A binder for this site on METTL21A, a bovine protein N-lysine methyltransferase, has to cover a helix on which a tyrosine, a leucine and an alanine lie among glutamates, an asparagine and an arginine. The problem is to bury the nonpolar surface without stranding its polar neighbors, which give up water and need partners in return.

Target sequence: MALVPYTETAEMGLQRFHKPLATFSFANHTIQIRQDWKQLGVAAVVWDAAVVLATYLEMGTVELRGCSAVELGAGTGLVGIVAALLGAHVTITDRKVALEFLKSNVQANLPPHIQPKAVVKELTWGQNLGRFSPGEFDLILGADIIYLEETFTDLLQTLEHLCSNHSVVLLACRIRYERDYNFLAMLERQFTVSKVHYDSEKDVHIYKAQRRCLREDL

Starting nanobody (VHH): DVQLVESGGGLVQAGGSLRLSCAASGFTFSDYFMYWGRQAPGKGREWVSGIGPRGSITAYASSVKGRFTISRDNAKNTLYLQMNNLKPEDTALYYCARGKFSGSGRLSVDYWGQGTQVTVSS

Predicted structure:
């Protein structure tokens, strides 16, 4: 079954994913991301949402120096790499099957003095969340992670666990289907949600989410 | 006695504009996520746009993004859809709909209006 519901458009776009390297310039660094569509599929290619989110971080709207961040569903690692180059301490996560590929991209694109700021870890949404403390991260990043309706509950549970009152979530996504709107509605039940950026060329939105007022002594 | 009454449809030439309204009654309008949907002849119902209770979340199907604008006036219990640069493909019966969260926490439509016809001639 095709991963992308608009298969005509997705199939026309797949040619760029067959390139073994995608090159980007962020944070005054040249970043070369290895892609492997044939072996690892969507986890091994750079999606437009990742590029838009990386661009947004580079704008300086969010202060990343000294920031503790986690990336959910990192794929190739582009967003996490950029966050680390901009000064964050980043935990870059995906499912176990993607971790070796993710580590290779992270190691290849971070200078040795920045490499300690980036840690690659397994995180399957909704599972083993006790490995991470609530409030451990100031910033939670996700690019193009809202696409499989069966994962929405687990993703929301993961966000609810990771976030404290001070945590900020940034989600970069396309909103193309009713299910995408419905996820944002599910999120707004427990988080204050606002659109903070729109890239009209790539049709990518960035949403900011923060937990609604929580009592600290619960 | 939930009621959703759409109005503002009609015949318009391609490139023209229409503004749809949906008058809501029988519930606390400001508490609900709302939708516009449409159904073209011989096709299933298609999601067009959605808006959250406070208006902070708005979303559009790819086919209408940039041309249609959803809005709401909670003081008047009214939902709107501004439709610009209309195309023959936009010809459909347009429905206002109310969203409700299920016990599982998922949002879905629990009430549809009867619809207002929009016809776009080439």
């Amino acid at each position: 079954m095709a991963l992308v519901p608009y298969t005509e458009t997705a199939e026309m776009g797949l040619q760029r994913f067959h390139k073994p390297l995608a090159t980007f310039s962020f944070a005054n660094h040249t970043i070369q991301i290895r892609q492997d569509w044939k072996q690892l599929g969507v986890a091994a290619v750079v999606w437009d949402a990742a590029v838009v989110l990386a661009t947004y971080l580079e704008m300086g709207t969010v202060e990343l120096r000294g920031c503790s961040a986690v990336e959910l569903g990192a794929g190739t690692g582009l967003v996490g790499i950029v966050a680390a180059l901009l000064g964050a301490h980043v935990t870059i996560t995906d499912r176990k099957v993607a971790l070796e590929f993710l580590k290779s991209n992270v190691q290849a694109n971070l200078p040795p003095h920045i490499q300690p700021k980036a840690v690659v870890k397994e995180l399957t949404w909704g599972q083993n969340l006790g490995r991470f403390s609530p409030g451990e991260f100031d910033l939670i990043l996700g690019a193009d992670i809202i696409y499989l309706e069966e994962t929405f509950t687990d993703l929301l549970q993961t966000l609810e666990h990771l976030c404290s009152n001070h945590s900020v979530v940034l989600l970069a996504c396309r909103i193309r289907y009713e299910r995408d709107y419905n996820f944002l509605a599910m999120l707004e039940r427990q988080f204050t949600v606002s659109k903070v950026h729109y890239d009209s060329e790539k049709d990518v939105h960035i949403y900011k989410a923060q937990r609604r007022c929580l009592r600290e002594d619960l | 006695d939930v009621q959703l009454v759409e109005s503002g449809g009609g015949l318009v030439q391609a490139g023209g504009s229409l503004r749809l309204s949906c008058a809501a009654s029988g519930f606390t309008f400001s508490d609900y996520f709302m939708y516009w949907g449409r159904q073209a002849p011989g096709k299933g119902r298609e999601w067009v746009s959605g808006i959250g209770p406070r208006g902070s979340i708005t979303a559009y199907a790819s086919s209408v993004k940039g041309r249609f604008t959803i809005s709401r006036d909670n003081a008047k219990n009214t939902l709107y859809l501004q439709m610009n640069n209309l195309k023959p493909e936009d010809t459909a019966l347009y429905y206002c709909a109310r969203g409700k969260f299920s016990g599982s926490g998922r949002l879905s439509v629990d009430y549809w209006g009867q619809g207002t016809q929009v016809t776009v001639s080439s």

All structures and outcomes here are computed predictions, and none is a measurement of binding. Numbering runs sequentially along each chain, with no antibody scheme, so any residue above 122 belongs to the target. Every swap is in the binder, and each candidate is compared with its parent, the best design so far.

## Candidate 1: I57F+G99V

I57F+G99V leaves predicted affinity about level and is not kept. In CDR2, I57 lies against target Y181, L184, E188 and V193. Phenylalanine covers the same patch, reaches A185 and adds a backbone hydrogen bond to Y181, while CDR3 position 99 makes no lasting contact either way. Binder Y35 trades its hydrogen bond to N182 for one to E178, so gains and losses may cancel.

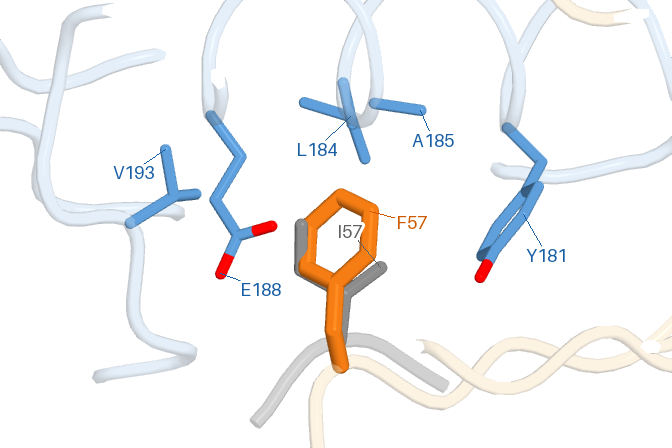
I57F near target Y181, L184 and V193, with the old side chain gray, the new one orange and target residues blue. The close-ups each come from a single predicted structure, whose polar contacts are dashed; the text counts only contacts that most of the models share.

## Candidate 2: R54S+R106K

R54S+R106K scores far below the parent. R54 in CDR2 forms a salt bridge with target E188, though it also sits near the positive R212, and R106 in CDR3 only grazes the target. The candidate has no reliable pose, so contacts cannot say which swap does the harm.

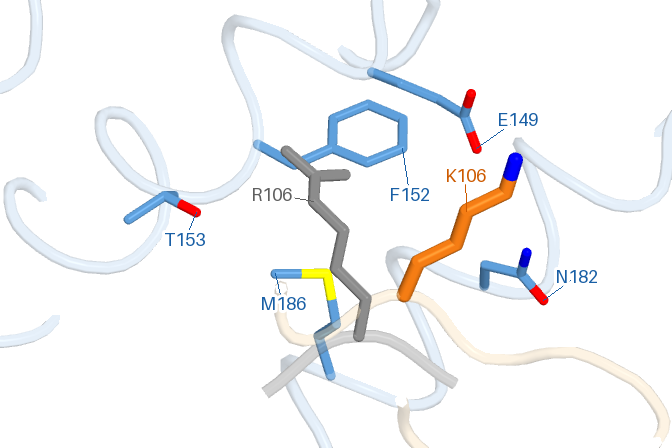
R106K near target E149, F152, T153 and M186.

## Candidate 3: G52F+S56Y

Predicted affinity falls with G52F+S56Y, both in CDR2. F52 adds packing against target Y181, L184 and E188, but Y56 gives up serine's hydrogen bond to E188. The R54 salt bridge also goes, as does the packing of binder F33 on Y181 and E188. The added bulk may displace its neighbors.

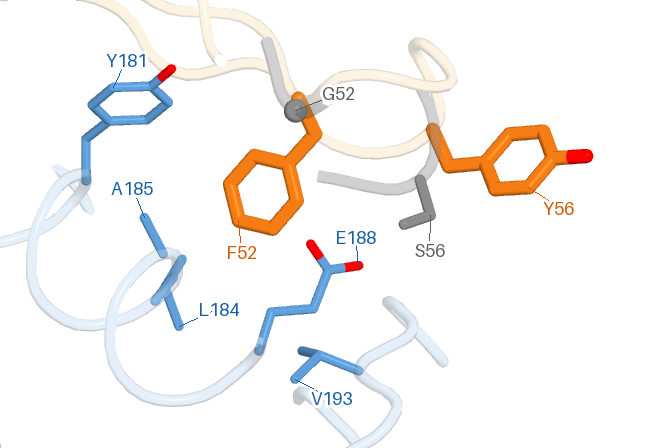
G52F+S56Y beside target Y181, L184, E188 and V193.

## Candidate 4: F33V+M34W+P53Q

The calculation disfavors F33V+M34W+P53Q. In CDR1, F33 spans target Y181, A185 and E188, a surface that valine hardly reaches, and W34 loses the backbone hydrogen bond to Y181. Position 53 in CDR2 stays marginal, while the adjacent R54 loses its salt bridge. The missing ring at 33 is a plausible cause, but it is not isolated.

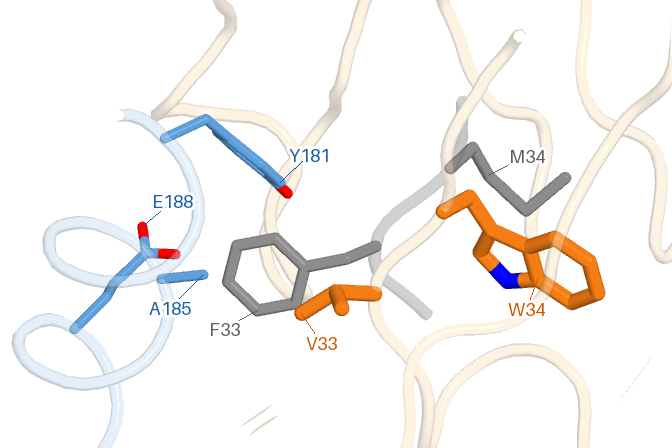
F33V+M34W with target Y181, A185 and E188.

## Candidate 5: R54H+I57L+R106Y

R54H+I57L+R106Y roughly ties with the parent, which stays. H54 drops both the salt bridge to target E188 and the like-charge approach to R212. L57 covers the same patch as isoleucine, and Y106 hydrogen bonds to T153 and rests on M186. Either the salt bridge is worth little overall or the new contacts compensate.

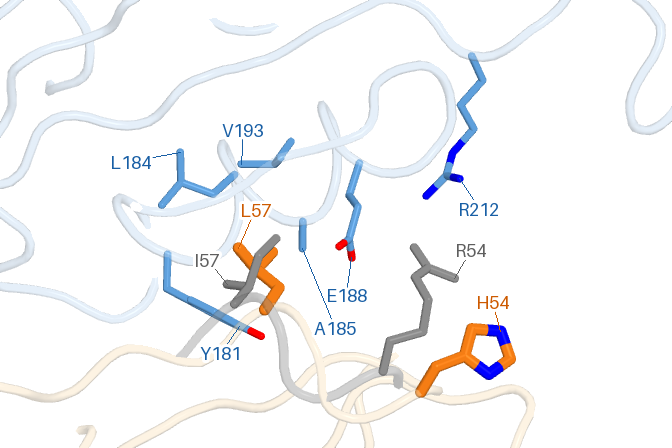
I57L and R54H near target Y181, L184, E188 and R212.

## Candidate 6: F33M+T58L

With F33M+T58L, predicted affinity falls steeply. A flexible chain replaces the flat ring lying on target Y181 and A185, and leucine replaces a CDR2 threonine that only brushes Y207. No dependable pose emerges, although a need for an aromatic at 33 would fit both this result and candidate 4.

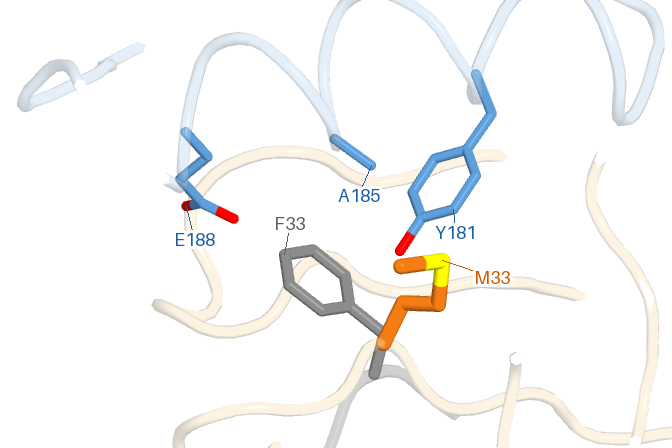
F33M beside target Y181, A185 and E188.

## Candidate 7: I51W+S56Y

I51W+S56Y scores about the same as the parent and is set aside. Position 51 in CDR2 bonds to target Y181 through its backbone, which tryptophan also does. Y56 exchanges the E188 hydrogen bond for packing on V193 and S194. Binder L107 meanwhile loses its hold on Y181 and A185, perhaps offsetting the gain.

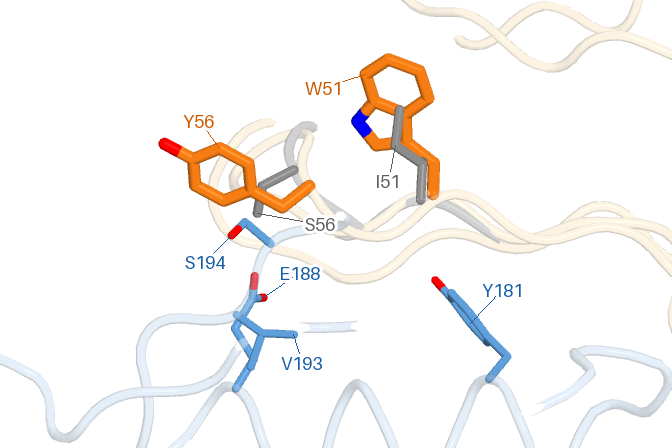
I51W+S56Y with target Y181, E188, V193 and S194.

## Candidate 8: I57F+L107P

I57F+L107P is strongly disfavored by the calculation. In the parent, L107 of CDR3 sits against target Y181, N182 and A185; the candidate cannot be placed with confidence. F57 is tolerated in candidate 1, so suspicion falls on proline, which restricts the backbone, or on the combination.

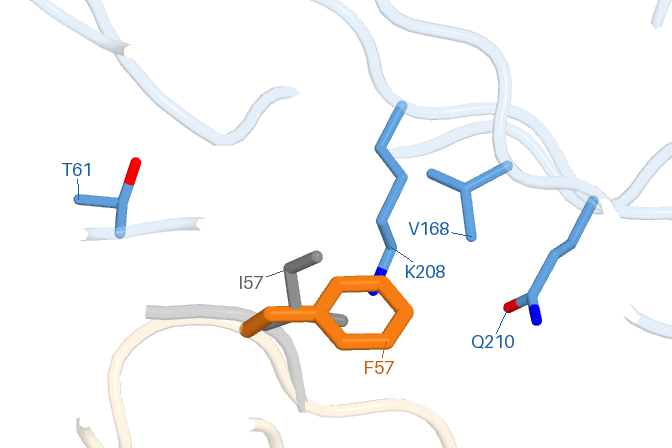
I57F, with the old binder laid onto the new pose, near target T61, V168, K208 and Q210.

## Candidate 9: R54D+L107P

Predicted affinity holds steady with R54D+L107P, and the parent is retained. D54 puts a negative charge near target E188, and P107 shifts its packing to N182 and M186. Binder I57 gains contact with S194 and Y207, but the contacts do not fully explain the tolerance. Since proline can be accommodated, candidate 8 probably reflects its pairing of swaps.

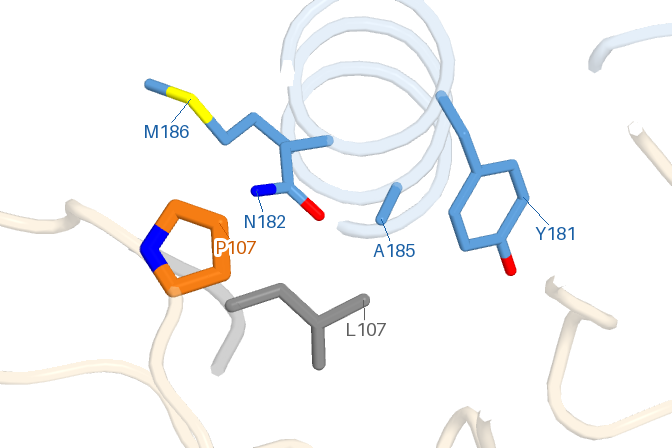
L107P beside target Y181, N182, A185 and M186.

## Candidate 10: A59L+R106L

A59L+R106L lands far below the parent. The methyl group of A59 in CDR2 meets target Y181 directly, whereas R106 is peripheral. Leucine may be too large for position 59, but with two swaps and no trustworthy pose this remains a guess.

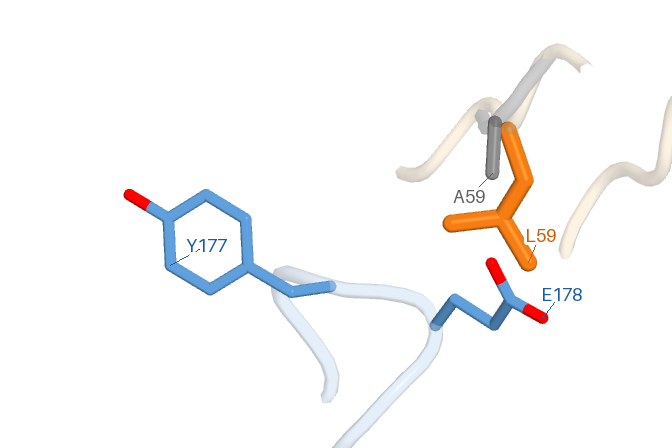
A59L, with the old binder laid onto the new pose, near target Y177 and E178.

## Candidate 11: Y35M+I51V

Y35M+I51V brings a large fall in predicted affinity. Y35 in CDR1 lies against target E178 and Y181 and hydrogen bonds to N182; methionine has neither its ring nor its hydroxyl. Valine could in principle keep the backbone bond at 51, making Y35M the likelier cause, though the pose is too uncertain to check.

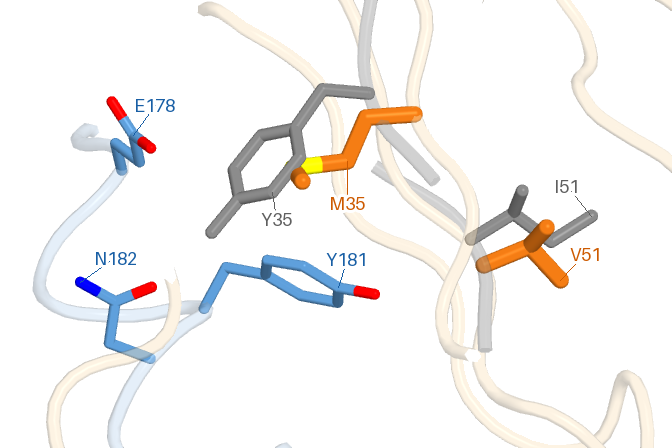
Y35M+I51V with target E178, Y181 and N182.

## Candidate 12: M34L+T58F

The calculation is nearly indifferent to M34L+T58F, so neither is kept. L34 loses the backbone bond to target Y181, and F58 skims Y207 just as threonine does. Binder F33 and L107 also lose packing on Y181, while R106 gains E149. Why the losses cost so little is unclear.

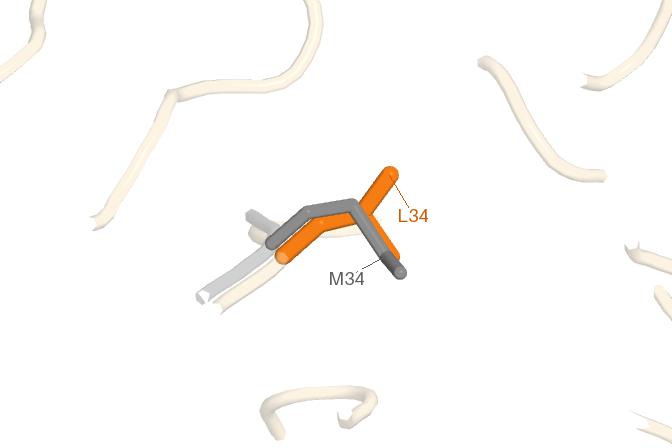
M34L, with no target residue close enough to be drawn.

## Candidate 13: R54Y+F101Q

R54Y+F101Q scores far below the parent. F101 in CDR3 covers target A185 and R189, and polar glutamine may be a poor substitute on that surface. The charge at 54 is removed too, although candidates 5 and 9 manage without it. With no credible pose, neither swap can be singled out.

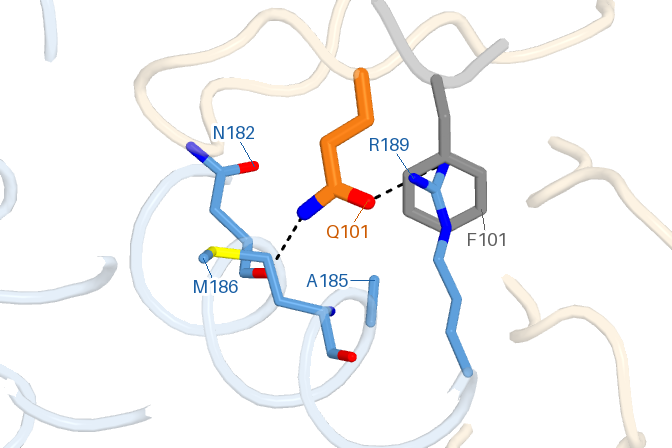
F101Q near target N182, A185, M186 and R189.

## Candidate 14: P53L+R54S

Predicted affinity drops sharply for P53L+R54S. P53 has only a glancing contact with target E188, but it may shape CDR2, and replacing it along with the neighboring salt bridge could loosen the loop. The calculation finds no settled pose in which to test that idea.

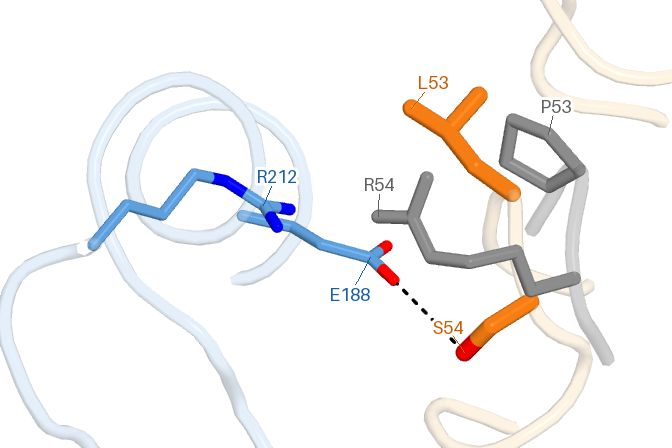
P53L+R54S with target E188 and R212.

## Candidate 15: G99N+R106K

G99N+R106K scores slightly above the parent and takes its place. Where glycine has no stable contact, N99 hydrogen bonds to target Y181; K106 makes no steady contact here. Binder Y35 loses its packing and its bond to N182, which may explain why the gain is small. The new hydrogen bond is the likelier contributor, though it is not tested alone.

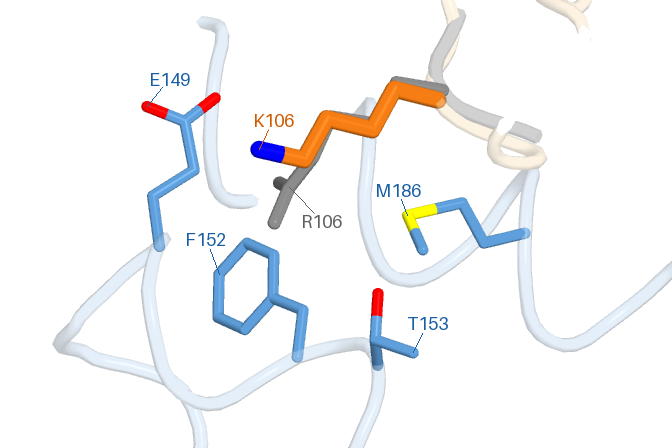
R106K beside target E149, F152, T153 and M186.

## Candidate 16: G52R+N99D

The calculation heavily disfavors G52R+N99D against the new parent. Arginine adds bulk at a glycine close to target E188, and aspartate replaces the amide bonded to Y181 with a charged group that cannot donate a hydrogen bond. Crowding or buried charge could be responsible, but the resulting pose is unreliable.

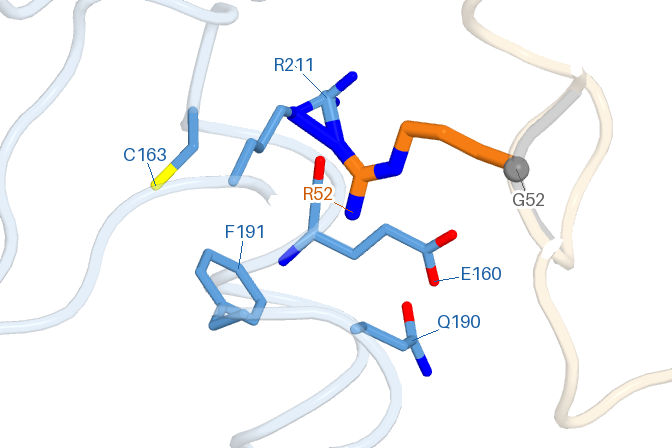
G52R, with the old binder laid onto the new pose, near target E160, Q190, F191 and R211.

## Candidate 17: F33Y+R54S+S102D

Predicted affinity rises with F33Y+R54S+S102D, and all three carry forward. Y33 keeps a ring on target Y181 and A185 and now hydrogen bonds to E188, while binder Y35 regains Y181. S54 gives up the salt bridge along with the repulsion from R212, and position 102 in CDR3 stays out of contact. Tyrosine may give E188 a replacement partner, which would help explain why R54S fares differently in candidates 2 and 14.

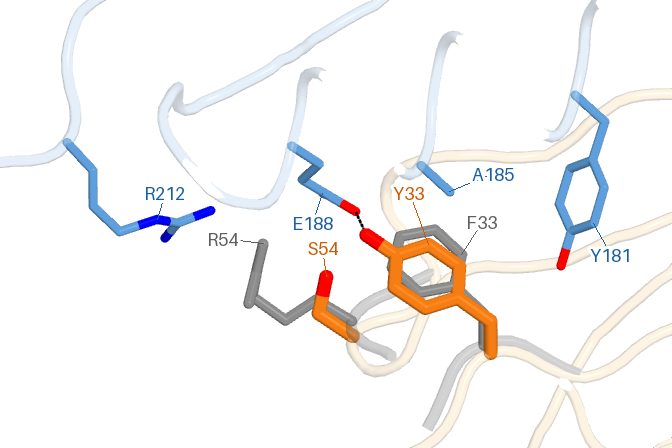
F33Y and R54S with target Y181, A185, E188 and R212.

## Candidate 18: S54Y+T58V

S54Y+T58V is favored by the calculation and becomes the parent. Unlike serine, Y54 lies against target E188, and it does so without bringing a positive charge near R212. V58 remains at the fringe of Y207. Binder S56 gains a hydrogen bond to the V193 backbone and I57 regains Y181, suggesting that the pair seats CDR2 more closely.

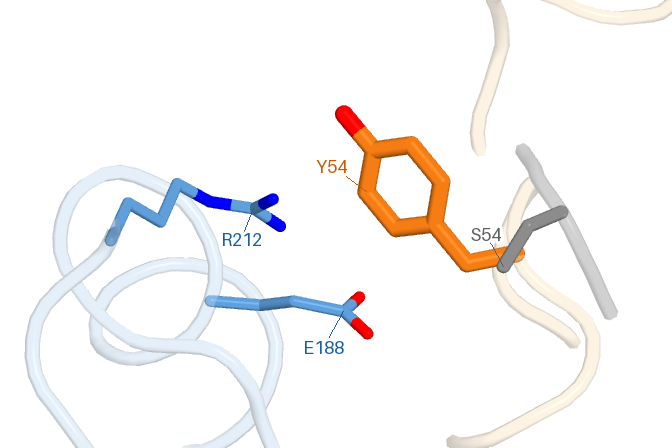
S54Y near target E188 and R212.

## Candidate 19: Y54G+N99A

Y54G+N99A scores slightly below the parent and is dropped. Glycine loses the packing on target E188, and alanine loses both packing and a hydrogen bond on Y181. New hydrogen bonds from binder Y33 to the A185 backbone and from Y35 to N182 may cushion the loss.

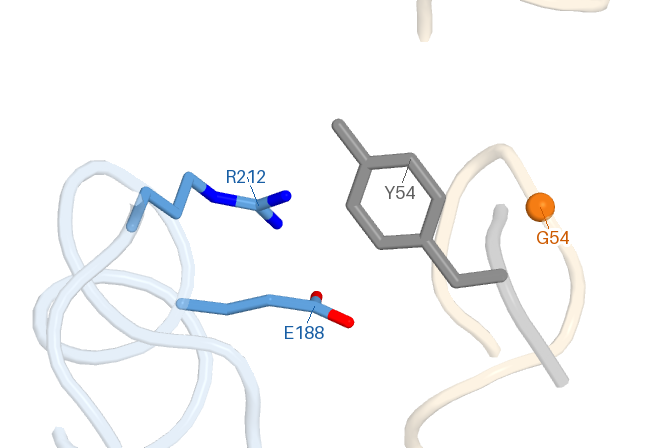
Y54G near target E188 and R212.

## The final design

Candidate 18 is the best overall. It carries F33Y+R54Y+T58V+G99N+S102D+R106K, has a confidently modelled interface and stands far above the start in predicted affinity.

Final sequence: DVQLVESGGGLVQAGGSLRLSCAASGFTFSDYYMYWGRQAPGKGREWVSGIGPYGSIVAYASSVKGRFTISRDNAKNTLYLQMNNLKPEDTALYYCARNKFDGSGKLSVDYWGQGTQVTVSS

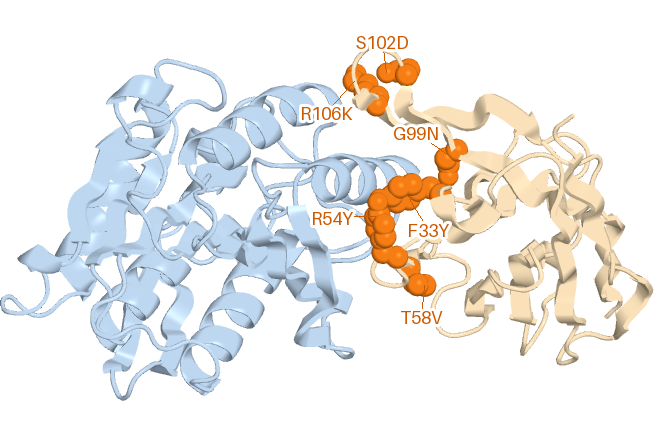
The final complex, with the target pale blue, the binder pale orange and side chains that differ from the start as orange spheres.

## What the target wants

The predictions favor a binder that surrounds target Y181. Binder Y33, Y35, framework W47, I57, A59 and L107 all press against it, while N99 and the M34 backbone supply hydrogen bonds. F101 extends the cover over target A185, M186 and R189, and framework K65 forms a salt bridge with target D203.

The favored side chains appear to be aromatics at 33, 35 and 101, a hydrophobic residue at 57, small residues at 52 and 59, and a neutral amide at 99. Around target E188, the best design uses neutral tyrosines, one hydrogen bonding from 33 and one packing from 54, in place of a salt bridge that brings arginine near target R212. Positions 58, 102 and 106 are peripheral and give no clear preference.

The calculation disfavors candidates that remove the rings at 33, 35 or 101, enlarge 52 or 59, replace P53 or put a negative charge at 99. Each of those changes comes with other swaps, so these cautions are inferences, and the same swap can fare very differently with different partners.